Swapping side chains on a nanobody against a Halolamina Mrr domain protein

The target is a restriction endonuclease type IV Mrr domain-containing protein from Halolamina, possibly just one domain of it: MKTNINGRFAHLDPDEFTRLVAQTWRAYGWEVVDAAPAECPDGIGDVTAPIDDGSALLVRSARPRVVLTVPGESQLSAATLLAVLSEVETPSDLLVAAAAGYETGALSVADAYGVELVEPSAIQRLRESTTAGKRPEA

The starting binder is a nanobody, numbered sequentially along its chain: EVQLQESGGGLVQAGGSLRLSCAASGSTFSIAVSGWYRQAPGKQREVVAVISSKLLIFYVDSVKGRFTISRDNAKNTVYLQMNSLKPEDTAVYYCNVVLKGNIWRDEWGKGTLVTVSS

In silico complex, binder last:
């Protein structure tokens, strides 16, 4: 984040950010496991390949979903999100959590193609447990 | 190694059109995303349009409705049709491809100059 809250997690090392994201979902009762590409649901290929130090977290539920973590100080770009989506048959099976947030182009791509982007501020609110009714979707 | 060959730049009057082409060649490769970026003097390089292998597309707001990106997978070529050109579109235009592999990497063209005169 260049200016504040959206960059709150940008300084975390990749493993710290991935654990923070996983712990956020686990705190709300979801079973979350780190998943190698071969362990992801059908239709999700190697979504971490376009992402430096990214990780895939499998959220186990009746409809399993994958959370792709994007660590570091750079906002996720439209081009990188399109590269990730080239590995995904059903965009709604994927969530993306980028530590530095998203360029406007990535927001537009997500809206156009139905992939959910988790804002850093949403992660912070969930960790604080201060927002009634807010929780990660499974 | 993959090489990118750009063509189609030049000088055009405002309101005119140009078509940029970028052909990829070399050893066996797979392209996940192709795109066009531009850099005007004194400015940072910016994305203009990108298209994925699944034909998902993004355009920067300033070119929507005027520019069209497309790709021909048989020729490994990406195109940018630029209509209703404005002086603000003056820049060096760069082709970029994102290549799948054991390590995903991108390759850049050398750029082609587009000058739009008023």
């Amino acid at each position: 984040m260049k200016t504040n809250i959206n960059g709150r997690f940008a300084h975390l090392d990749p493993d710290e950010f991935t654990r923070l994201v996983a712990q956020t979902w686990r705190a709300y009762g979801w079973e979350v496991v780190d998943a190698a590409p071969a362990e992801c649901p059908d239709g999700i290929g190697d979504v971490t390949a376009p992402i430096d130090d990214g990780s895939a977290l499998l959220v186990r539920s009746a409809r399993p979903r994958v959370v792709l973590t994007v660590p570091g100080e750079s906002q996720l770009s439209a081009a990188t999100l399109l590269a990730v989506l080239s590995e995904v048959e059903t965009p709604s099976d994927l969530l993306v959590a980028a530590a530095a947030g998203y360029e406007t182009g990535a927001l537009s791509v997500a809206d156009a193609y139905g992939v959910e982007l988790v804002e850093p501020s949403a992660i912070q609110r969930l960790r604080e447990s201060t927002t009634a009714g807010k929780r990660p979707e499974a | 190694e993959v090489q990118l060959q750009e063509s189609g730049g030049g000088l055009v009057q405002a309101g005119g059109s140009l078509r940029l082409s970028c052909a990829a060649s070399g050893s066996t490769f797979s392209i996940a995303v192709s795109g066009w970026y531009r850099q005007a003097p004194g400015k940072q390089r910016e994305v203009v349009a990108v298209i994925s292998s699944k034909l998902l597309i993004f355009y920067v707001d300033s070119v929507k409705g005027r520019f069209t990106i497309s790709r021909d997978n048989a020729k490994n070529t990406v195109y940018l049709q630029m209509n209703s050109l404005k002086p603000e579109d003056t820049a060096v235009y760069y082709c970029n491809v994102v290549l799948k592999g054991n390590i995903w990497r991108d390759e850049w063209g050398k750029g082609t100059l587009v000058t739009v005169s008023s």

All structures and outcomes here are computed predictions, and none has been confirmed by experiment.

Mutant 1. The first swap is Ile57 to Tyr, in the binder's CDR2, where the isoleucine backbone hydrogen-bonds to target Tyr113. Predicted affinity rises, and this mutant becomes the running best. Tyr57 keeps the same bond, which needs no particular side chain, while binder Leu56 loses contact with target Leu82. The contacts do not explain the gain.

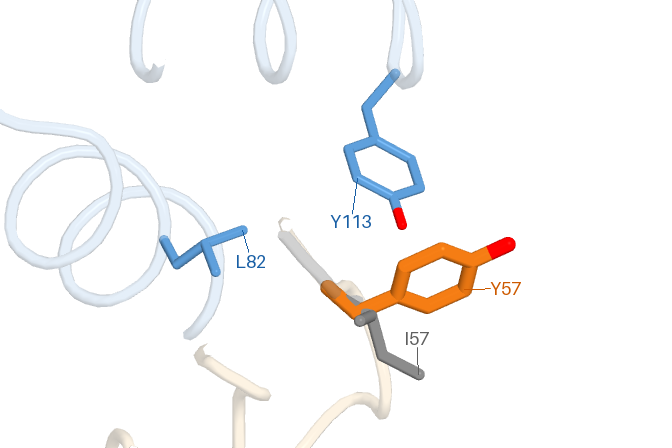
Ile57 to Tyr near target Leu82 and Tyr113, with the old side chain gray, the new one orange and target residues blue. Here and below, any dashes link polar atoms that lie close in one sampled model; some don't hold up in repeat predictions, and the text doesn't count them.

Mutant 2. Val33 to Ala in CDR1 comes with Asn102 to Gly in CDR3. The valine rests on target Leu82 and Ala83, while the asparagine has no steady partner. The pair is predicted to impair binding and is dropped. The pose shifts: Ala33 meets target Ala79 and Ala83, Gly102 grazes target Asp52, and binder Phe58 and Trp104 lose some packing. Alanine may be too short to reach Leu82, though neither swap is tested alone.

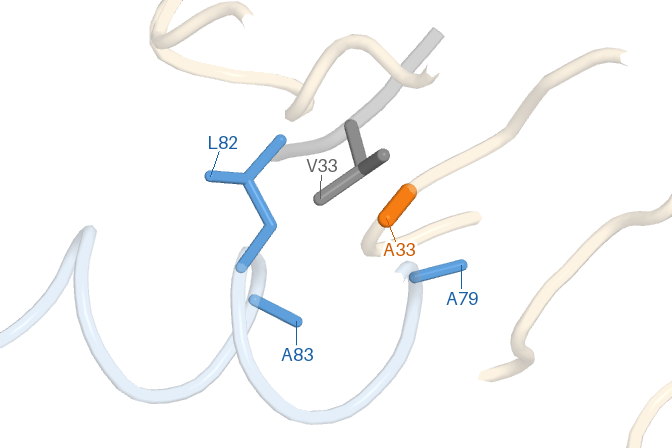
Val33 to Ala, with target Ala79, Leu82 and Ala83.

Mutant 3. Lys54 to Arg changes a CDR2 residue that lies against target Ser86 and hydrogen-bonds to the backbone of target Val88. Predicted affinity holds steady, so the running best stays. Arg54 also lies against Ser86 and bonds to that residue's backbone instead. Either long, positive side chain seems able to serve backbone oxygens here.

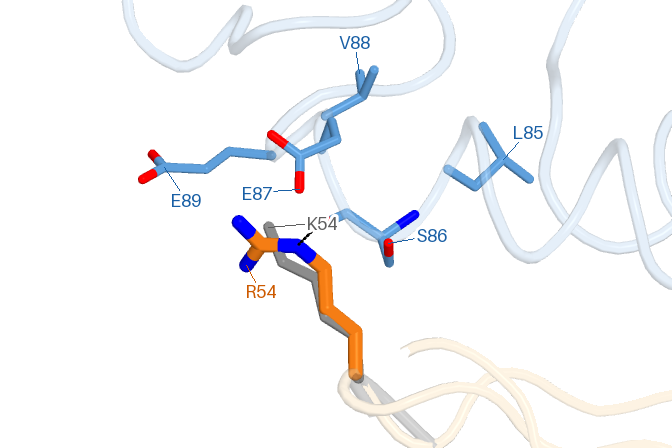
Lys54 to Arg beside target residues Leu85 through Glu89.

Mutant 4. Ser52 to Asp and Phe58 to Trp both fall in CDR2. The serine only brushes target Leu82, whereas the phenylalanine covers target Ala78, Gly105, Ser108 and Val109. This mutant ranks far worse and is discarded. The nanobody adopts a different pose, with its Asp52 forming a salt bridge to target Arg135 and its Trp58 lying on target Ala132, Gly133 and Lys134. A charge beside leucine, a larger ring, or both may make the original site unsuitable.

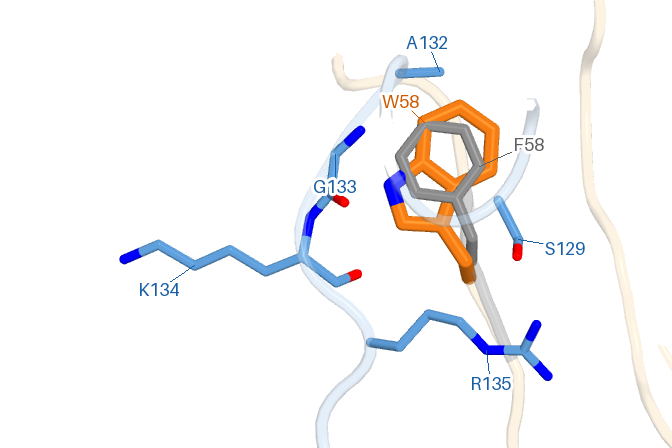
Phe58 to Trp near target Ala132 through Arg135, with the old binder laid onto the new pose.

Mutant 5. Ser53 to Thr adds a methyl group to a CDR2 residue in marginal contact with target Ser86. The swap is expected to reduce affinity sharply and is not kept. Thr53 has no steady partner. Binder Leu56 and Val98 gain packing, but binder Phe58 leaves target Ala78 and binder Lys100 loses its salt bridge to target Glu87. Branching next to the backbone may disturb the loop, an effect that contacts alone cannot establish.

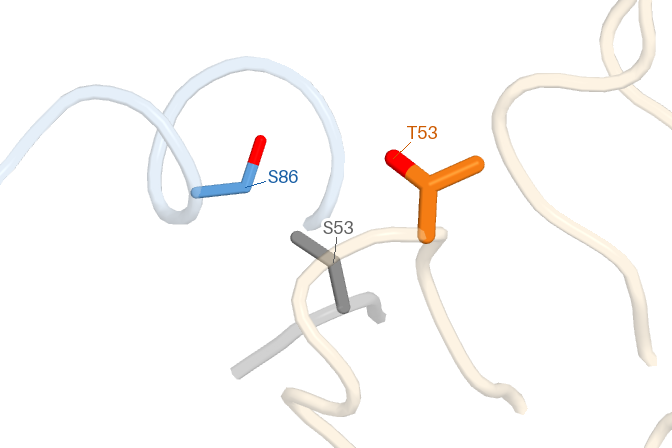
Ser53 to Thr beside target Ser86.

Mutant 6. In CDR3, Ile103 to Gly accompanies Trp104 to Tyr. The isoleucine makes no lasting contact, and the tryptophan spans target Ala49, Pro50, Ala83 and Glu87. The mutant ranks about level with the running best, which stays in place. Gly103 remains unengaged. Tyr104 keeps the alanine and proline contacts and hydrogen-bonds to Glu87, perhaps making up for its smaller ring.

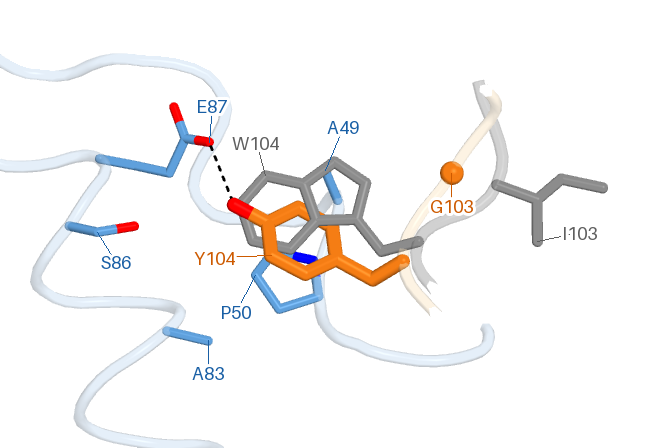
Trp104 to Tyr and Ile103 to Gly, with target Ala49, Pro50, Ala83 and Glu87.

Mutant 7. Ser53 to Met is paired with Leu56 to Tyr in CDR2. The serine skims target Ser86, and the leucine sits against target Leu85 and Tyr113. Predicted affinity falls, so neither swap is kept. Met53 finds no steady partner, while Tyr56 retains the leucine's contacts and adds target Pro91. Touching more of the target need not mean fitting it better, although the cost could lie with either swap.

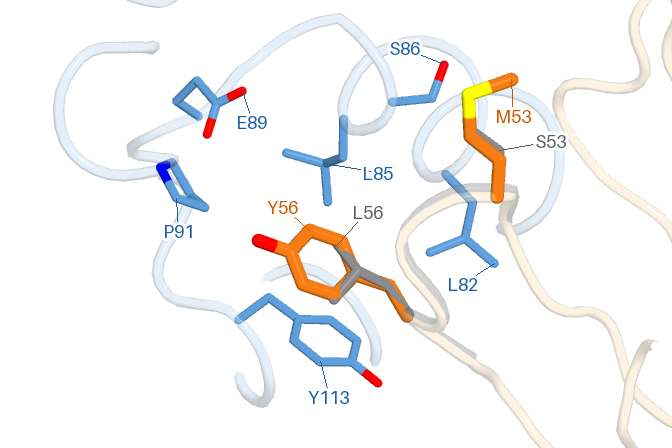
Leu56 to Tyr and Ser53 to Met, with target Leu85, Ser86, Pro91 and Tyr113.

Mutant 8. Ser53 to Gly removes the side chain that brushes target Ser86. This is predicted to destabilize the complex, and the serine stays. Gly53 has no stable contact. So light a touch hardly explains the penalty, and glycine may instead leave CDR2 too flexible.

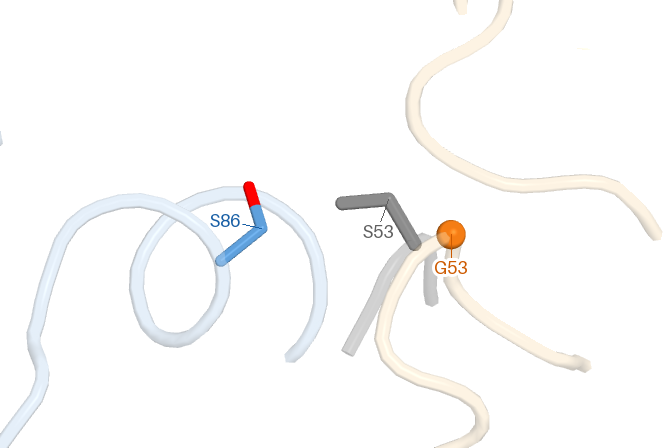
Ser53 to Gly beside target Ser86.

Mutant 9. Trp104 to Tyr now appears alone, replacing the ring that covers target Ala49, Pro50, Ala83 and Glu87. Predicted binding is essentially unchanged, and the running best stands. Tyr104 again trades packing on Glu87 for a hydrogen bond to it. The match with mutant 6 suggests that binder Ile103 contributes little in this design.

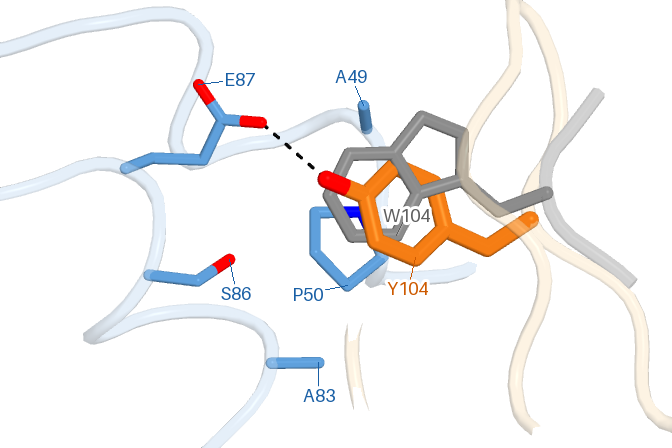
Trp104 to Tyr, with target Ala49, Pro50, Ala83 and Glu87.

Mutant 10. Ser53 to Asn joins Phe58 to His. The serine grazes target Ser86, and the phenylalanine lies across target Ala78, Gly105, Ser108 and Val109. The mutant ranks about the same and is not adopted. Asn53 still grazes Ser86, while His58 contacts only Ser108 and Val109, hydrogen-bonding to the former. Binder Tyr37, Val47 and Ser52 gain contacts as binder Lys100 and Trp104 let go of target Glu87. Gains and losses plausibly cancel.

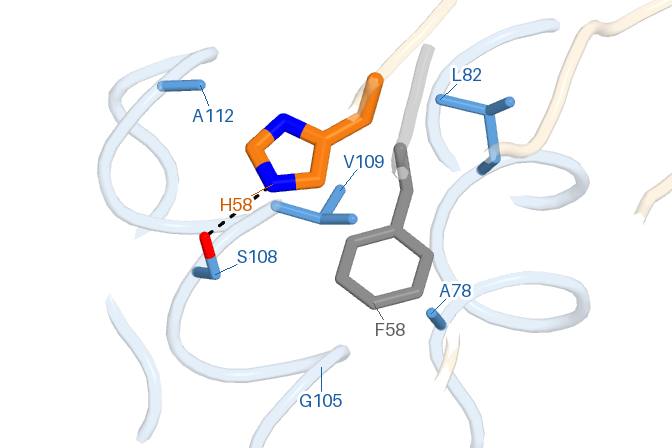
Phe58 to His, with target Ala78, Gly105, Ser108 and Val109.

Mutant 11. Leu56 to Trp is combined with Lys100 to Ser in CDR3. The leucine touches target Leu85 and Tyr113, and the lysine forms a salt bridge with target Glu87. Together they are expected to reduce affinity, and both are dropped. Trp56 extends to target Pro91, as tyrosine did, while Ser100 has no steady partner. The bulky ring, the lost charge pair or both could be responsible.

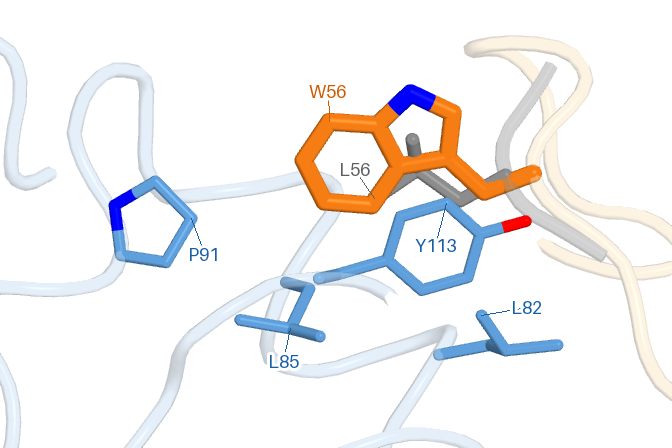
Leu56 to Trp, with target Leu85, Pro91 and Tyr113.

Mutant 12. Lys54 to Gln comes with Trp104 to Ile. The lysine engages target Ser86 and the Val88 backbone, and the tryptophan covers target Ala49, Pro50, Ala83 and Glu87. Predicted affinity falls steeply, and the mutant is set aside. It cannot be placed reliably on the target, so there are no new contacts to interpret. The earlier neutral swaps at these positions preserved a positive charge and an aromatic ring, so losing one or both may be the problem.

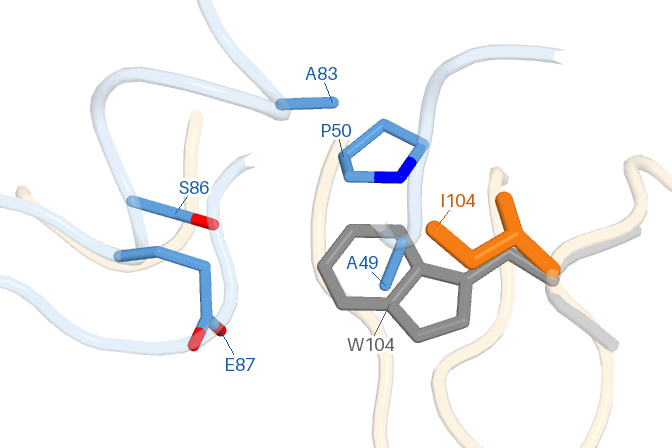
Trp104 to Ile near target Ala49, Pro50, Ala83 and Glu87, with the mutant laid onto the earlier design's pose.

Mutant 13. Asn102 to Gly and Asp106 to Glu change CDR3 residues that both lack steady target contacts. The pair is expected to enhance affinity and joins Tyr57 in the new running best. Gly102 stays unengaged, but Glu106 hydrogen-bonds to target Ser77, plausibly thanks to its longer reach. In the framework, binder Tyr37 bonds to the target Ala79 backbone and binder Val47 meets target Ala78. Binder Ser52 settles on target Leu82, while binder Phe58 leaves target Ala78 and Gly105 and the Lys100 salt bridge disappears. Neither swap can take sole credit.

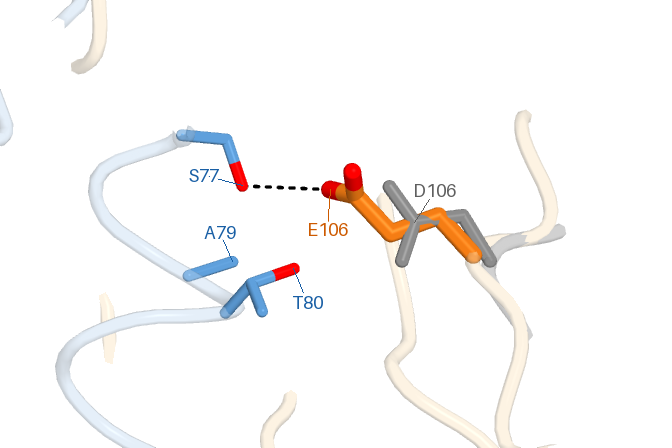
Asp106 to Glu near target Ser77, Ala79 and Thr80, with the old binder laid onto the new pose.

Mutant 14. Lys54 to Arg and Trp104 to Tyr are tried together on this background. The lysine now touches target Ser86 and bonds to its backbone, and the tryptophan rests on target Ala49, Pro50 and Ala83. The combination is predicted to destabilize the complex severely and is not kept. Arg54 preserves the lysine's contacts, but Tyr104 misses Ala83 and makes no bond to target Glu87, and binder Ile103 loses a contact with target Asp52. Each swap was neutral earlier, so tolerance seems to depend on the background or the pairing.

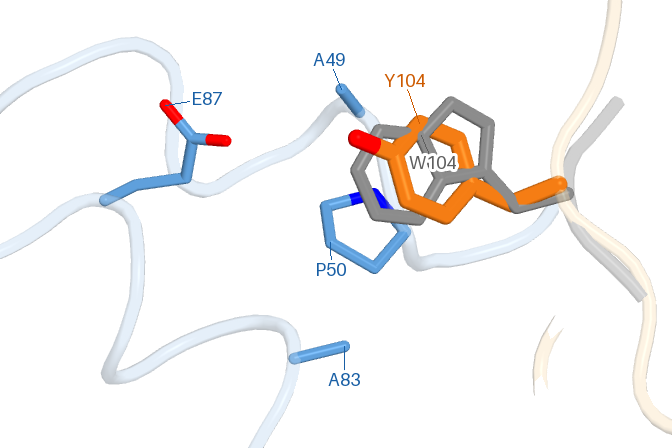
Trp104 to Tyr, with target Ala49, Pro50, Ala83 and Glu87.

Mutant 15. Tyr57 to Ile restores the starting residue, alongside Trp104 to Tyr. The backbone of Tyr57 bonds to target Tyr113, and the tryptophan lies on target Ala49, Pro50 and Ala83. This mutant ranks far worse, leaving the running best intact. Ile57 keeps the backbone bond, but Tyr104 holds only Pro50, and binder Ile103 again leaves target Asp52. Tyrosine may anchor this version of CDR3 poorly, though undoing the first swap could also contribute.

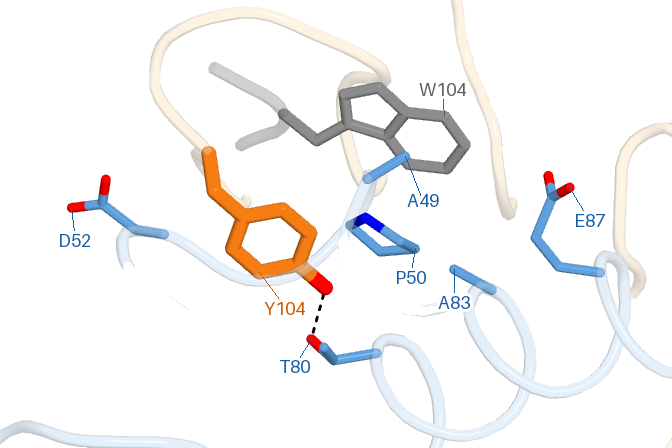
Trp104 to Tyr, with target Ala49, Pro50, Asp52 and Ala83.

Mutant 16. Leu56 to Phe is paired with Phe58 to His. The leucine now nestles among target Leu82, Leu85 and Tyr113, and the phenylalanine touches target Ser108 and Val109. The swaps are predicted to impair binding and are discarded. Phe56 exchanges Leu85 for target Ser86, while His58 keeps the packing without its earlier hydrogen bond. Every aromatic tried at 56 has ranked worse, hinting that leucine's shape fits better, but each came with another swap.

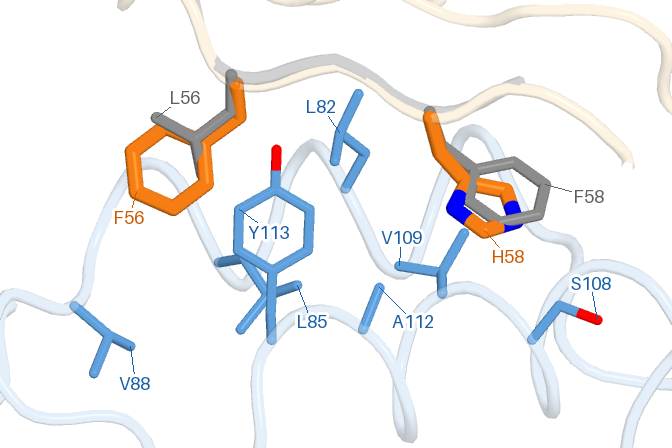
Leu56 to Phe and Phe58 to His, with target Leu82, Leu85, Ser108, Val109 and Tyr113.

Mutant 17. Val50 to Phe in CDR2 accompanies Ile103 to Arg. The valine sits on target Ala79 and Leu82, and the isoleucine touches target Asp52. Predicted affinity falls a long way, and neither swap is kept. Arg103 gains a salt bridge to Asp52, but Phe50 loses Ala79 and binder Ser52 leaves Leu82. The ring may be too large to lie close against this helix, although the arginine cannot be cleared.

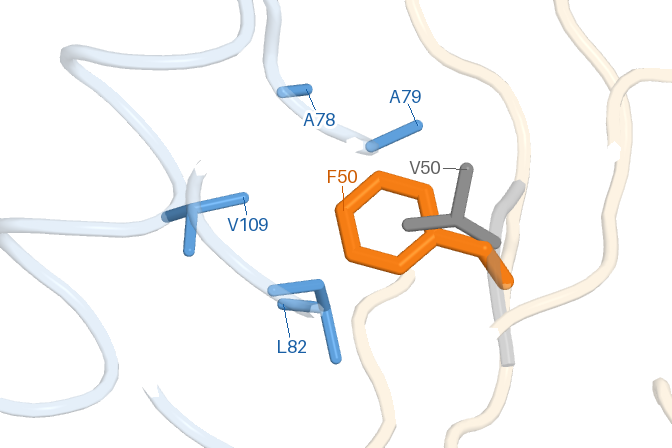
Val50 to Phe, with target Ala78, Ala79, Leu82 and Val109.

The overall best is mutant 13, which carries Ile57 to Tyr, Asn102 to Gly and Asp106 to Glu. It ranks better than the start, with a confidently predicted interface.

Its sequence is: EVQLQESGGGLVQAGGSLRLSCAASGSTFSIAVSGWYRQAPGKQREVVAVISSKLLYFYVDSVKGRFTISRDNAKNTVYLQMNSLKPEDTAVYYCNVVLKGGIWREEWGKGTLVTVSS

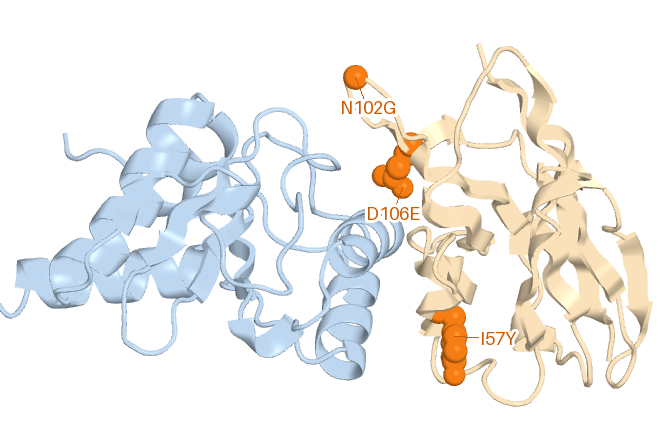
The final complex, with the target pale blue, the binder pale orange and side chains that differ from the start as orange spheres.

The predictions favor a binder that covers the target's helical face at Ala78, Ala79, Leu82, Ala83 and Leu85 with modest nonpolar side chains: valines at 33, 47, 50 and 98, and leucine at 56. Binder Phe58 covers target Ser108 and Val109, and tryptophan is the most dependable choice at 104, against target Ala49, Pro50 and Ala83.

Around this core, the favored design uses binder Ser52 and a positive residue at 54 to bond to target Ser86, binder Tyr37 to reach the target Ala79 backbone, and binder Glu106, which arrived with Gly102, to reach target Ser77. Tyrosine is preferred to isoleucine at 57, whose backbone bonds to target Tyr113. The salt bridge to target Glu87 appears dispensable.

The predictions argue against threonine or glycine at binder position 53. With less certainty, because the swaps came in pairs, they also disfavor aromatics at 50 and 56, alanine at 33, aspartate at 52, tryptophan at 58, and losing the charge at 54 together with the ring at 104. A new salt bridge does not guarantee better predicted binding, and a swap that is neutral in one design needs checking again in the next.